# Fitting a nanobody to a loop surface of serine acetyltransferase

How can a binder cover nonpolar side chains while satisfying the polar groups between them? This site on an archaeal serine acetyltransferase poses that problem, with loops that mix valines, leucines and a tyrosine with asparagines, an arginine and accessible backbone. All structures and outcomes here are computed, and none has been tested by experiment.

Target sequence: MTVNIILGAYKLIRVEIFSGTNIVRPTLDDTRIGEGTKIDYNCHIAHNVNIGKHCLIIAGTILGGSVTIGDNCYLGIGCMIKNKVKIGNNVTIGVGAVVLEDVKDNYVMVGNPAKFLRNG

Starting nanobody (VHH): EVQLVESGGGLVQPGGSLRLSCVGSGRVFRGSISGWYRQAPGQEPEFLARILSKDFINYADSVKGRFTISRDLAKSTVYLQMDYLKPEDTAVYYCNALNLLTNELAWGQGTQVTVSS

Predicted starting complex, target first:
Amino acid sequence: MTVNIILGAYKLIRVEIFSGTNIVRPTLDDTRIGEGTKIDYNCHIAHNVNIGKHCLIIAGTILGGSVTIGDNCYLGIGCMIKNKVKIGNNVTIGVGAVVLEDVKDNYVMVGNPAKFLRNG
Amino acid sequence: EVQLVESGGGLVQPGGSLRLSCVGSGRVFRGSISGWYRQAPGQEPEFLARILSKDFINYADSVKGRFTISRDLAKSTVYLQMDYLKPEDTAVYYCNALNLLTNELAWGQGTQVTVSS
Repeated sequence: MTVNIILGAYKLIRVEIFSGTNIVRPTLDDTRIGEGTKIDYNCHIAHNVNIGKHCLIIAGTILGGSVTIGDNCYLGIGCMIKNKVKIGNNVTIGVGAVVLEDVKDNYVMVGNPAKFLRNG
Repeated sequence: EVQLVESGGGLVQPGGSLRLSCVGSGRVFRGSISGWYRQAPGQEPEFLARILSKDFINYADSVKGRFTISRDLAKSTVYLQMDYLKPEDTAVYYCNALNLLTNELAWGQGTQVTVSS
């Protein structure tokens, strides 16, 4: 069963999912979206995706199947996450980034293919 | 060229407070997600806090309740208020800003915070 959000917002427990976002089958038992997470317009959430709490998933983001995302992540406009990628907590994914590999907690990733931007 | 400069670090006793400032050039913080990180010798960098707007502020569990991030766009400054400091908070503290339209990422050079008796 695919849940299509065409107009307005669809709320789960403190989750906001805006119009045009598709959440692909198989449904609720396989895909989880944590409290406080907001998913913007026109995103694609494939099967068996797990998204943590308090994330911002910005418009046009595409999540491959079996992607996991921790808490407090920002996924920028139109980024694409390869299937089975594991994204940690407090991660930032830049606009248009194409993430092909697992991402450690607290990383900032940009580019196609996405690379870690060093801190300090 | 984008520049970020941290200040406000120093030596403080346990239980004390410090306020760090990150002054950025031009309009660096407008349309950016900004944050604070720290790194102790021999350790991986640690995320502390980040701010996009009043409605998107995140804290690491280790500092939640003790640290507060804020910003003043008119002064082009991002702040980290640090209260109830512990010896474990000793590190070099860095700010950053990621431009959400260009993916340009800027880091400051760091400011040392030392919490010791």

Residues are numbered sequentially along each chain, without an antibody numbering scheme. In the starting model, the binder's I33, L52, F56 and L100 gather around target Y74. Binder R50 hydrogen-bonds to target T92 and the backbone of N72, and binder N103 to the backbone of target V95. Binder L105 and W107 lie against the target's C-terminal stretch. Each trial mutates the working design, the best so far, and is compared with it.

## Trial 1: L105D

L105D scores above the starting nanobody and becomes the working design. The leucine, in CDR3, rests against target L117. Aspartate keeps that contact and adds a salt bridge to target R118, which also gains a hydrogen bond from binder Y37. Giving the arginine polar partners plausibly explains the gain.

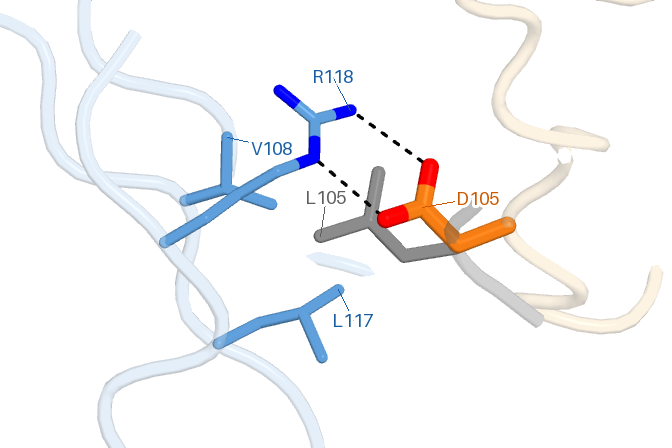
L105D, with the old side chain in gray, the new one in orange, and target V108, L117 and R118 in blue. Each close-up shows one of several predicted models, with close polar atoms joined by dashes; some don't hold up in repeat predictions, and the text doesn't count them.

## Trial 2: F56T+L100F

Predicted affinity is far lower with F56T+L100F. In CDR2, F56 lies against target L56, C73 and Y74, whereas the smaller threonine reaches only L56. Position 100, in CDR3, touches Y74 as either leucine or phenylalanine. Lost aromatic packing at 56 is a reasonable suspect, but the two mutations cannot be judged separately.

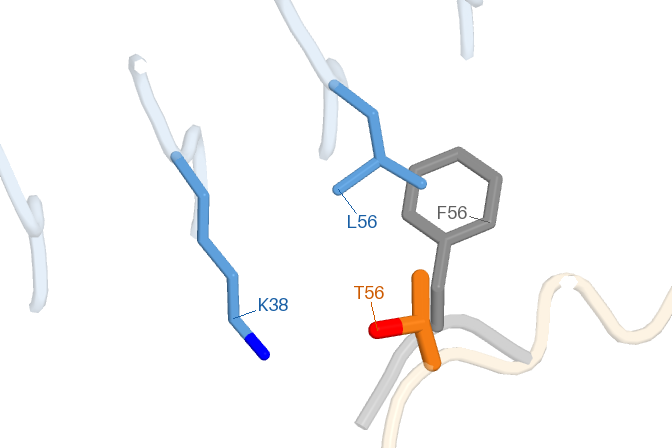
F56T near target K38 and L56, with the old binder laid onto the new pose.

## Trial 3: I33T+T102W

I33T+T102W scores far below the working design. Beforehand, I33 in CDR1 sits against target Y74, and T102 in CDR3 only grazes target V95. The variant cannot be placed reliably on the target, so there are no new contacts to show whether the smaller residue or the bulkier one is responsible.

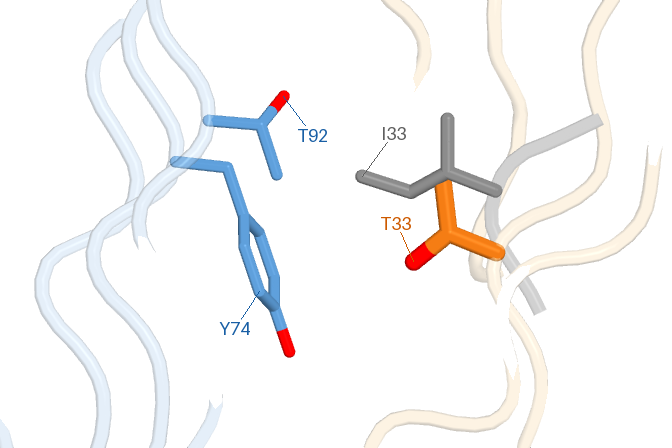
I33T, with target Y74 and T92.

## Trial 4: N103F

With N103F, predicted affinity is lower. This CDR3 asparagine fits against target G94, V95 and V110 and hydrogen-bonds to the V95 backbone. Phenylalanine still touches G94 and V110 but loses V95. Its ring cannot replace the amide's hydrogen bond, which probably accounts for part of the decline.

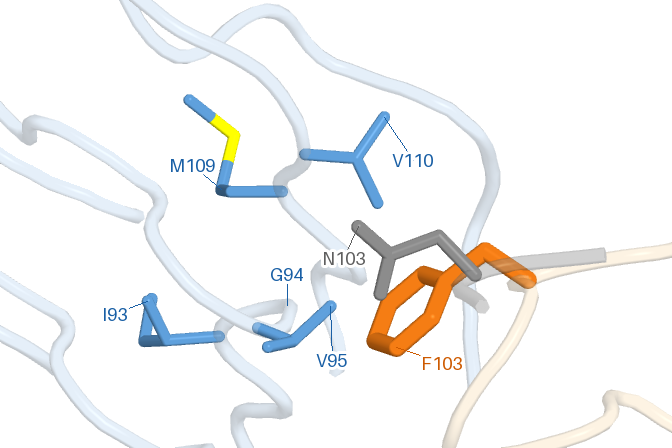
N103F, with target G94, V95 and V110.

## Trial 5: I33D+R50K

I33D+R50K scores about level with the working design and is not kept. Aspartate at 33 gives up the contact with target Y74. In CDR2, lysine preserves the arginine's hydrogen bond to target T92 but bonds to the backbone of G120 instead of N72. Binder N58 also gains a hydrogen bond to target N90, so new polar contacts may offset the losses.

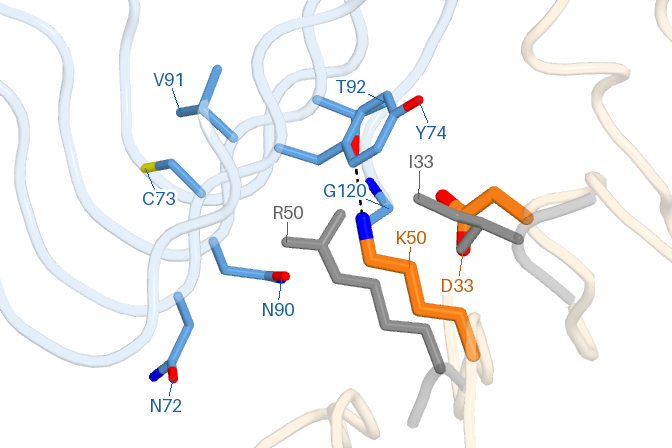
I33D+R50K, with target N72, Y74, N90, T92 and G120.

## Trial 6: L98F

Predicted affinity is higher with L98F, which joins D105 in the working design. The CDR3 leucine only brushes target T92, V108 and R118. Phenylalanine settles against T92, G94, V108, V110 and L117. A broad, flat ring suits this largely nonpolar patch, and it appears to fill space that leucine leaves open.

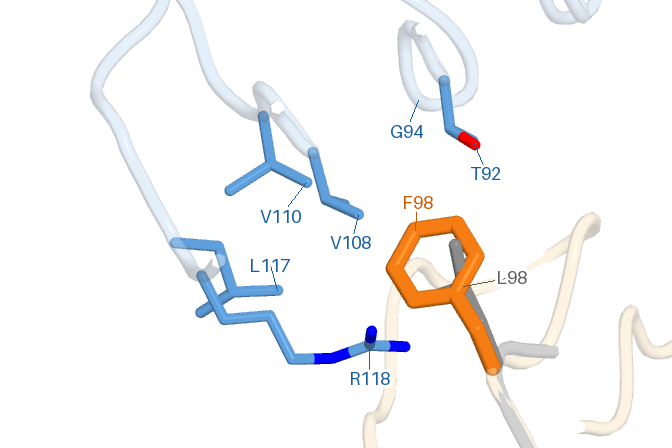
L98F, with target T92, G94, V108, V110 and L117.

## Trial 7: F98Y+L101I

The pair F98Y+L101I scores below the working design. Tyrosine keeps most of the ring's contacts but loses target G94, while CDR3 position 101 stays at the fringe of target I77 and V95. Binder N103 also loses both G94 and its hydrogen bond to V95. The added hydroxyl may disturb this neighborhood, although the branched isoleucine could also alter the loop.

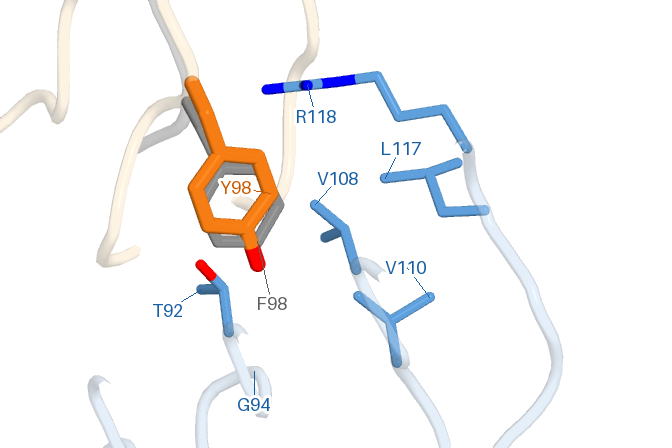
F98Y, with target T92, G94, V108, V110 and L117.

## Trial 8: G31S+D105M

G31S+D105M scores above the working design, and both mutations are carried forward with F98. Position 31, in CDR1, has no steady target contact in either form. Methionine at 105 gives up the salt bridge and lies against target V108 and L117. Binder Y37 and N96 lose their hydrogen bonds to target R118, while binder W107 gains contact with target N119.

Methionine now shares a nonpolar patch with F98. That packing may outweigh a salt bridge, whose charged partners must shed water to pair, but a contribution from S31 cannot be excluded.

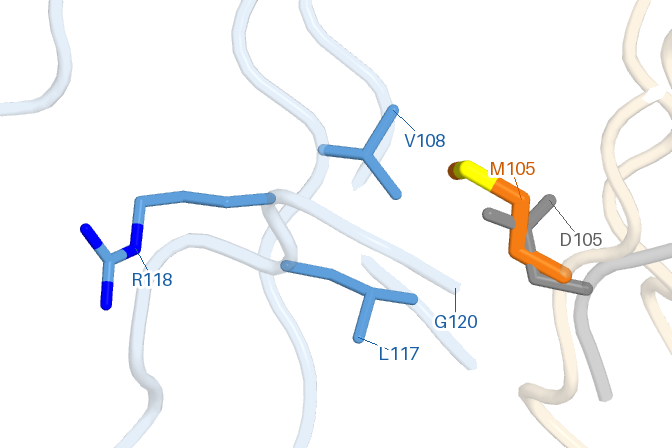
D105M, with target V108, L117, R118 and G120.

## Trial 9: F98E

After F98E, predicted affinity is far lower. The ring spanning the target patch around V108, V110 and L117 is gone, and no dependable model of the complex emerges. A charged carboxylate would be costly to bury there, though this explanation rests on chemistry alone.

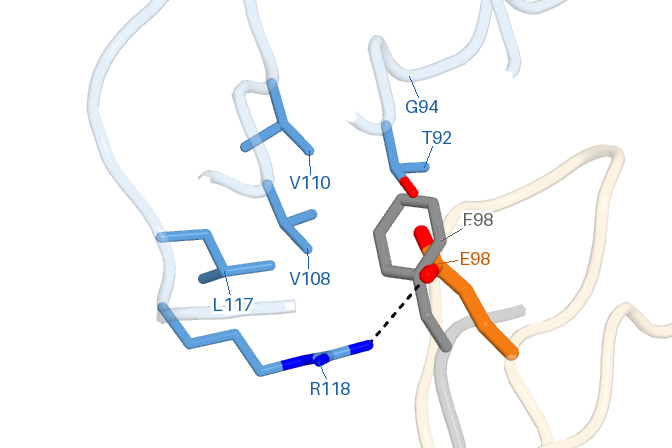
F98E, with target T92, V108, V110, L117 and R118.

## Trial 10: N103M

N103M scores far below the working design. Like phenylalanine earlier, methionine touches target G94 and V110 but loses V95 and the backbone hydrogen bond. Binder F98 also slips off G94. Since neither a rigid nor a flexible nonpolar side chain replaces asparagine, its compact polar amide seems to matter.

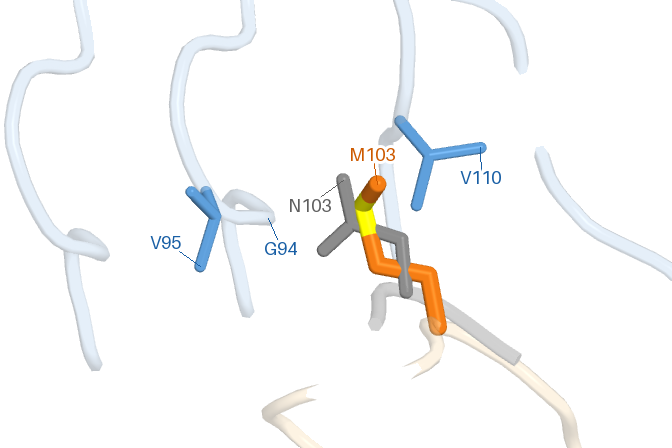
N103M, with target G94, V95 and V110.

## Trial 11: N58K+L100F

For N58K+L100F, predicted affinity is much lower. Lysine at CDR2 position 58 keeps target N72 and adds N90, and F100 still touches target Y74. Binder F56 loses target C73, but the contacts do not explain so large a drop. L100F has now appeared in two large declines, each time with another mutation, so its own effect is uncertain.

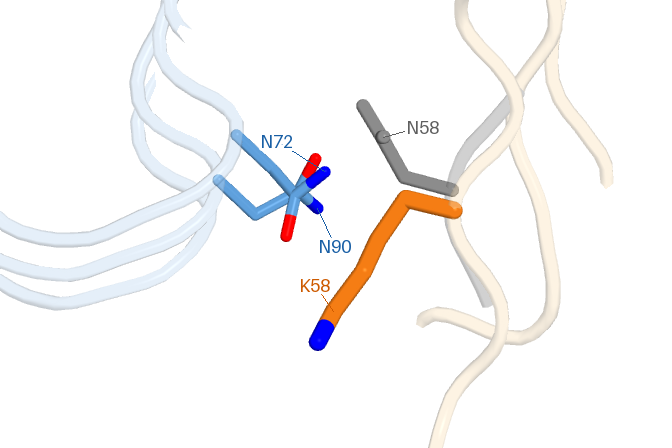
N58K, with target N72 and N90.

## Trial 12: K54E+M105D

K54E+M105D scores below the working design. Neither residue at CDR2 position 54 has a lasting target contact. Aspartate at 105 restores the salt bridge to target R118 but gives up V108, and binder W107 leaves target N119. Together with trial 8, this suggests that methionine suits 105 better when F98 is present, although the charge reversal at 54 could also contribute.

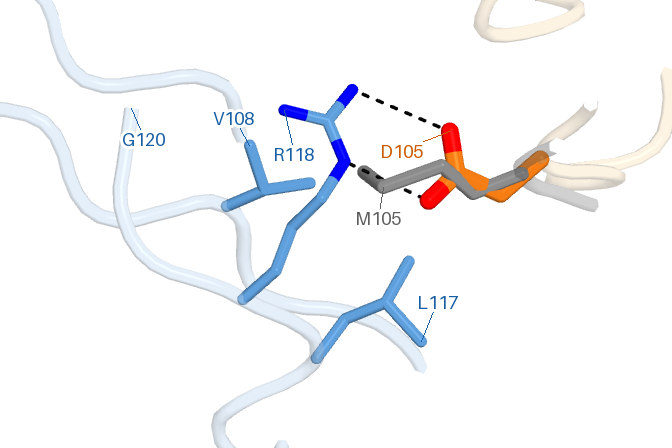
M105D, with target V108, L117, R118 and G120.

## Trial 13: F98H

Predicted affinity is far lower for F98H. Histidine hydrogen-bonds to target R118 and leaves the patch that phenylalanine covers, while binder M105 loses target V108. Binder Y37 gains hydrogen bonds to target R118 and G120, but the new bonds apparently cannot repay the lost packing. A smaller, polar ring seems a poor match here.

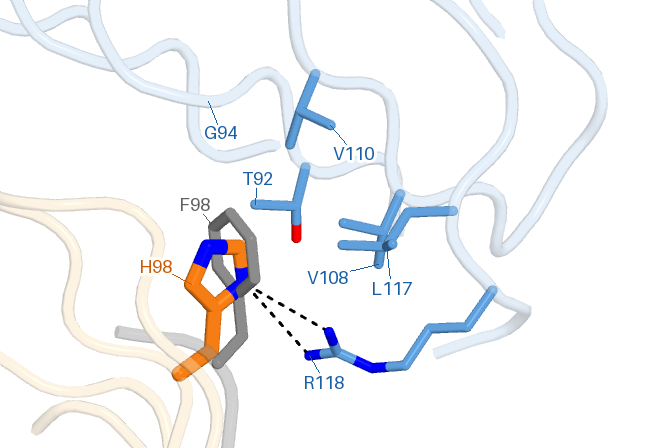
F98H, with target T92, V108, V110, L117 and R118.

## Trial 14: L100A

L100A scores below the working design. Alanine still touches target Y74, so the contact partner is unchanged. Its methyl group presumably covers less of the tyrosine ring than leucine does.

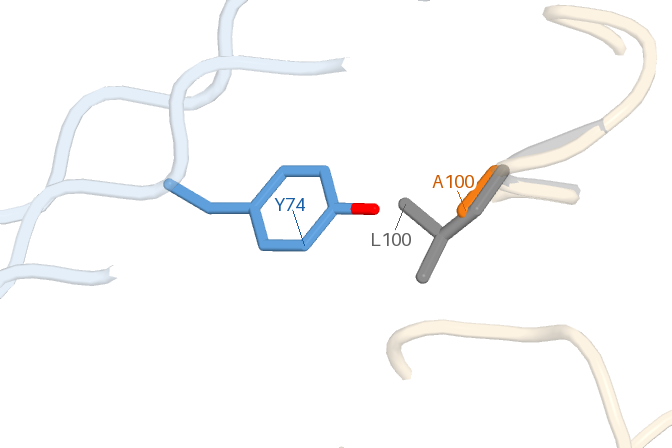
L100A, with target Y74.

## Trial 15: L100G

With L100G, predicted affinity is far lower. Where leucine presses against target Y74, glycine only skims Y74 and V95, and binder M105 loses target L117. The steeper decline than with alanine suggests that side-chain coverage of Y74 matters. Glycine may also make CDR3 more flexible.

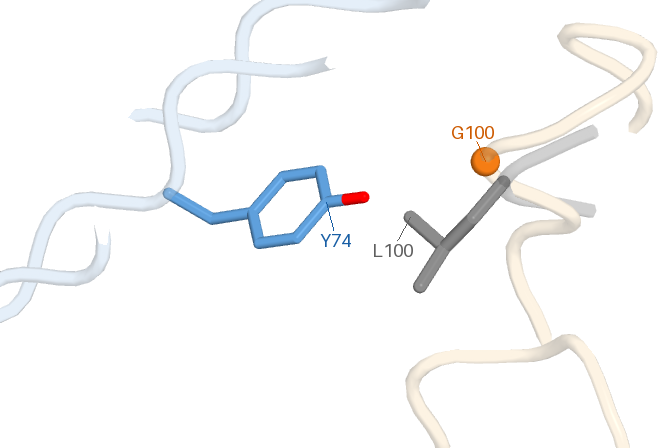
L100G, with target Y74.

## Trial 16: N58H+N103W

N58H+N103W scores far below the working design. The mutations replace one asparagine that touches target N72 and another that bonds to the target's V95 backbone. The variant has no trustworthy bound arrangement to inspect. A poor fit for bulky tryptophan would agree with the other trials at 103, but H58 may share the cost.

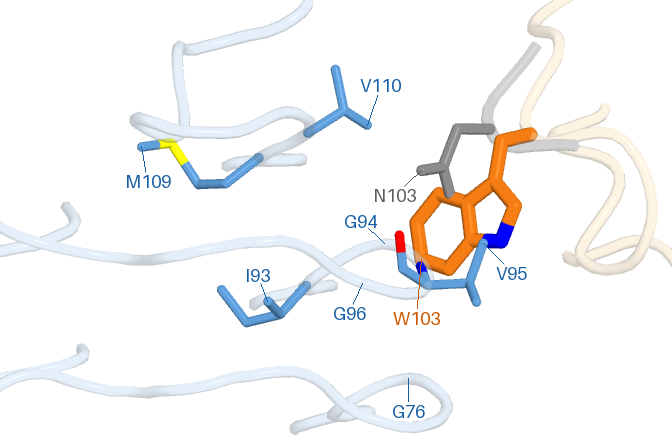
N103W near target G94, V95 and V110, with the variant laid onto the earlier design's pose.

## Trial 17: N58S+L101Y

Predicted affinity is much lower with N58S+L101Y. Serine leaves target N72 for H54 and L56, bonding to the H54 backbone, while position 101 goes from grazing target V95 to resting on I77. The binder shifts, and its R50 loses target N90 and the hydrogen bond to T92. The new placement seems to cost more than it gains, and either mutation could drive it.

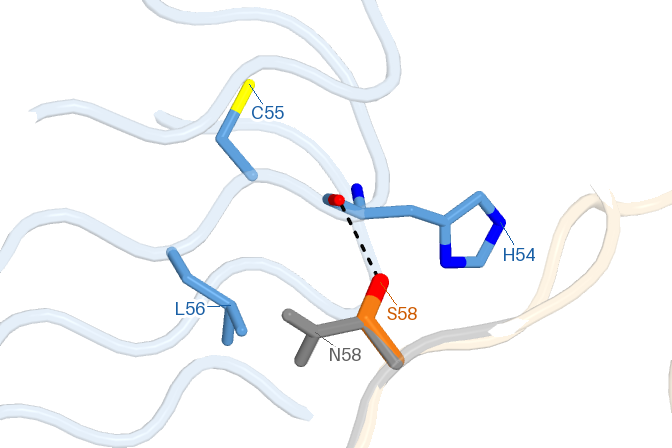
N58S near target H54, C55 and L56, with the old binder laid onto the new pose.

## The final design and what the target favors

The best design comes from trial 8. It carries G31S+L98F+L105M relative to the start, scores far above that nanobody, and has a confidently predicted interface.

Final sequence: EVQLVESGGGLVQPGGSLRLSCVGSGRVFRSSISGWYRQAPGQEPEFLARILSKDFINYADSVKGRFTISRDLAKSTVYLQMDYLKPEDTAVYYCNAFNLLTNEMAWGQGTQVTVSS

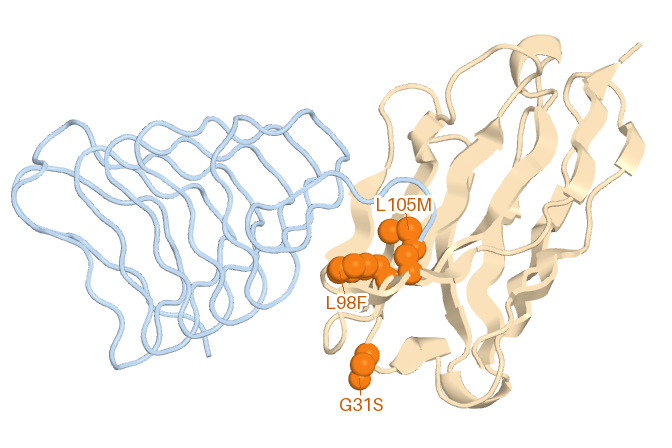
The final complex, with the target in pale blue, the binder in pale orange and the side chains that differ from the start as orange spheres.

The predictions favor nonpolar cover over two parts of this target. Around target V108, V110 and L117, they favor phenylalanine at binder position 98, with glutamate and histidine to be avoided. Beside it, methionine appears preferable to aspartate at 105, though that evidence comes from paired mutations. Around target Y74, they favor leucine at binder position 100 over smaller residues, and probably an aromatic ring at 56.

The favored design also keeps its polar anchors. Binder N103 bonds to the backbone of target V95, and larger nonpolar replacements score below it. Binder R50 bonds to target T92 and the backbones of N72 and V91, although lysine is tolerated alongside I33D. Keeping binder N58 is prudent, since every pair that changes it has far lower predicted affinity. Above all, the predictions discourage trading the packing at 98 for extra hydrogen bonds, or the backbone hydrogen bond at 103 for extra bulk.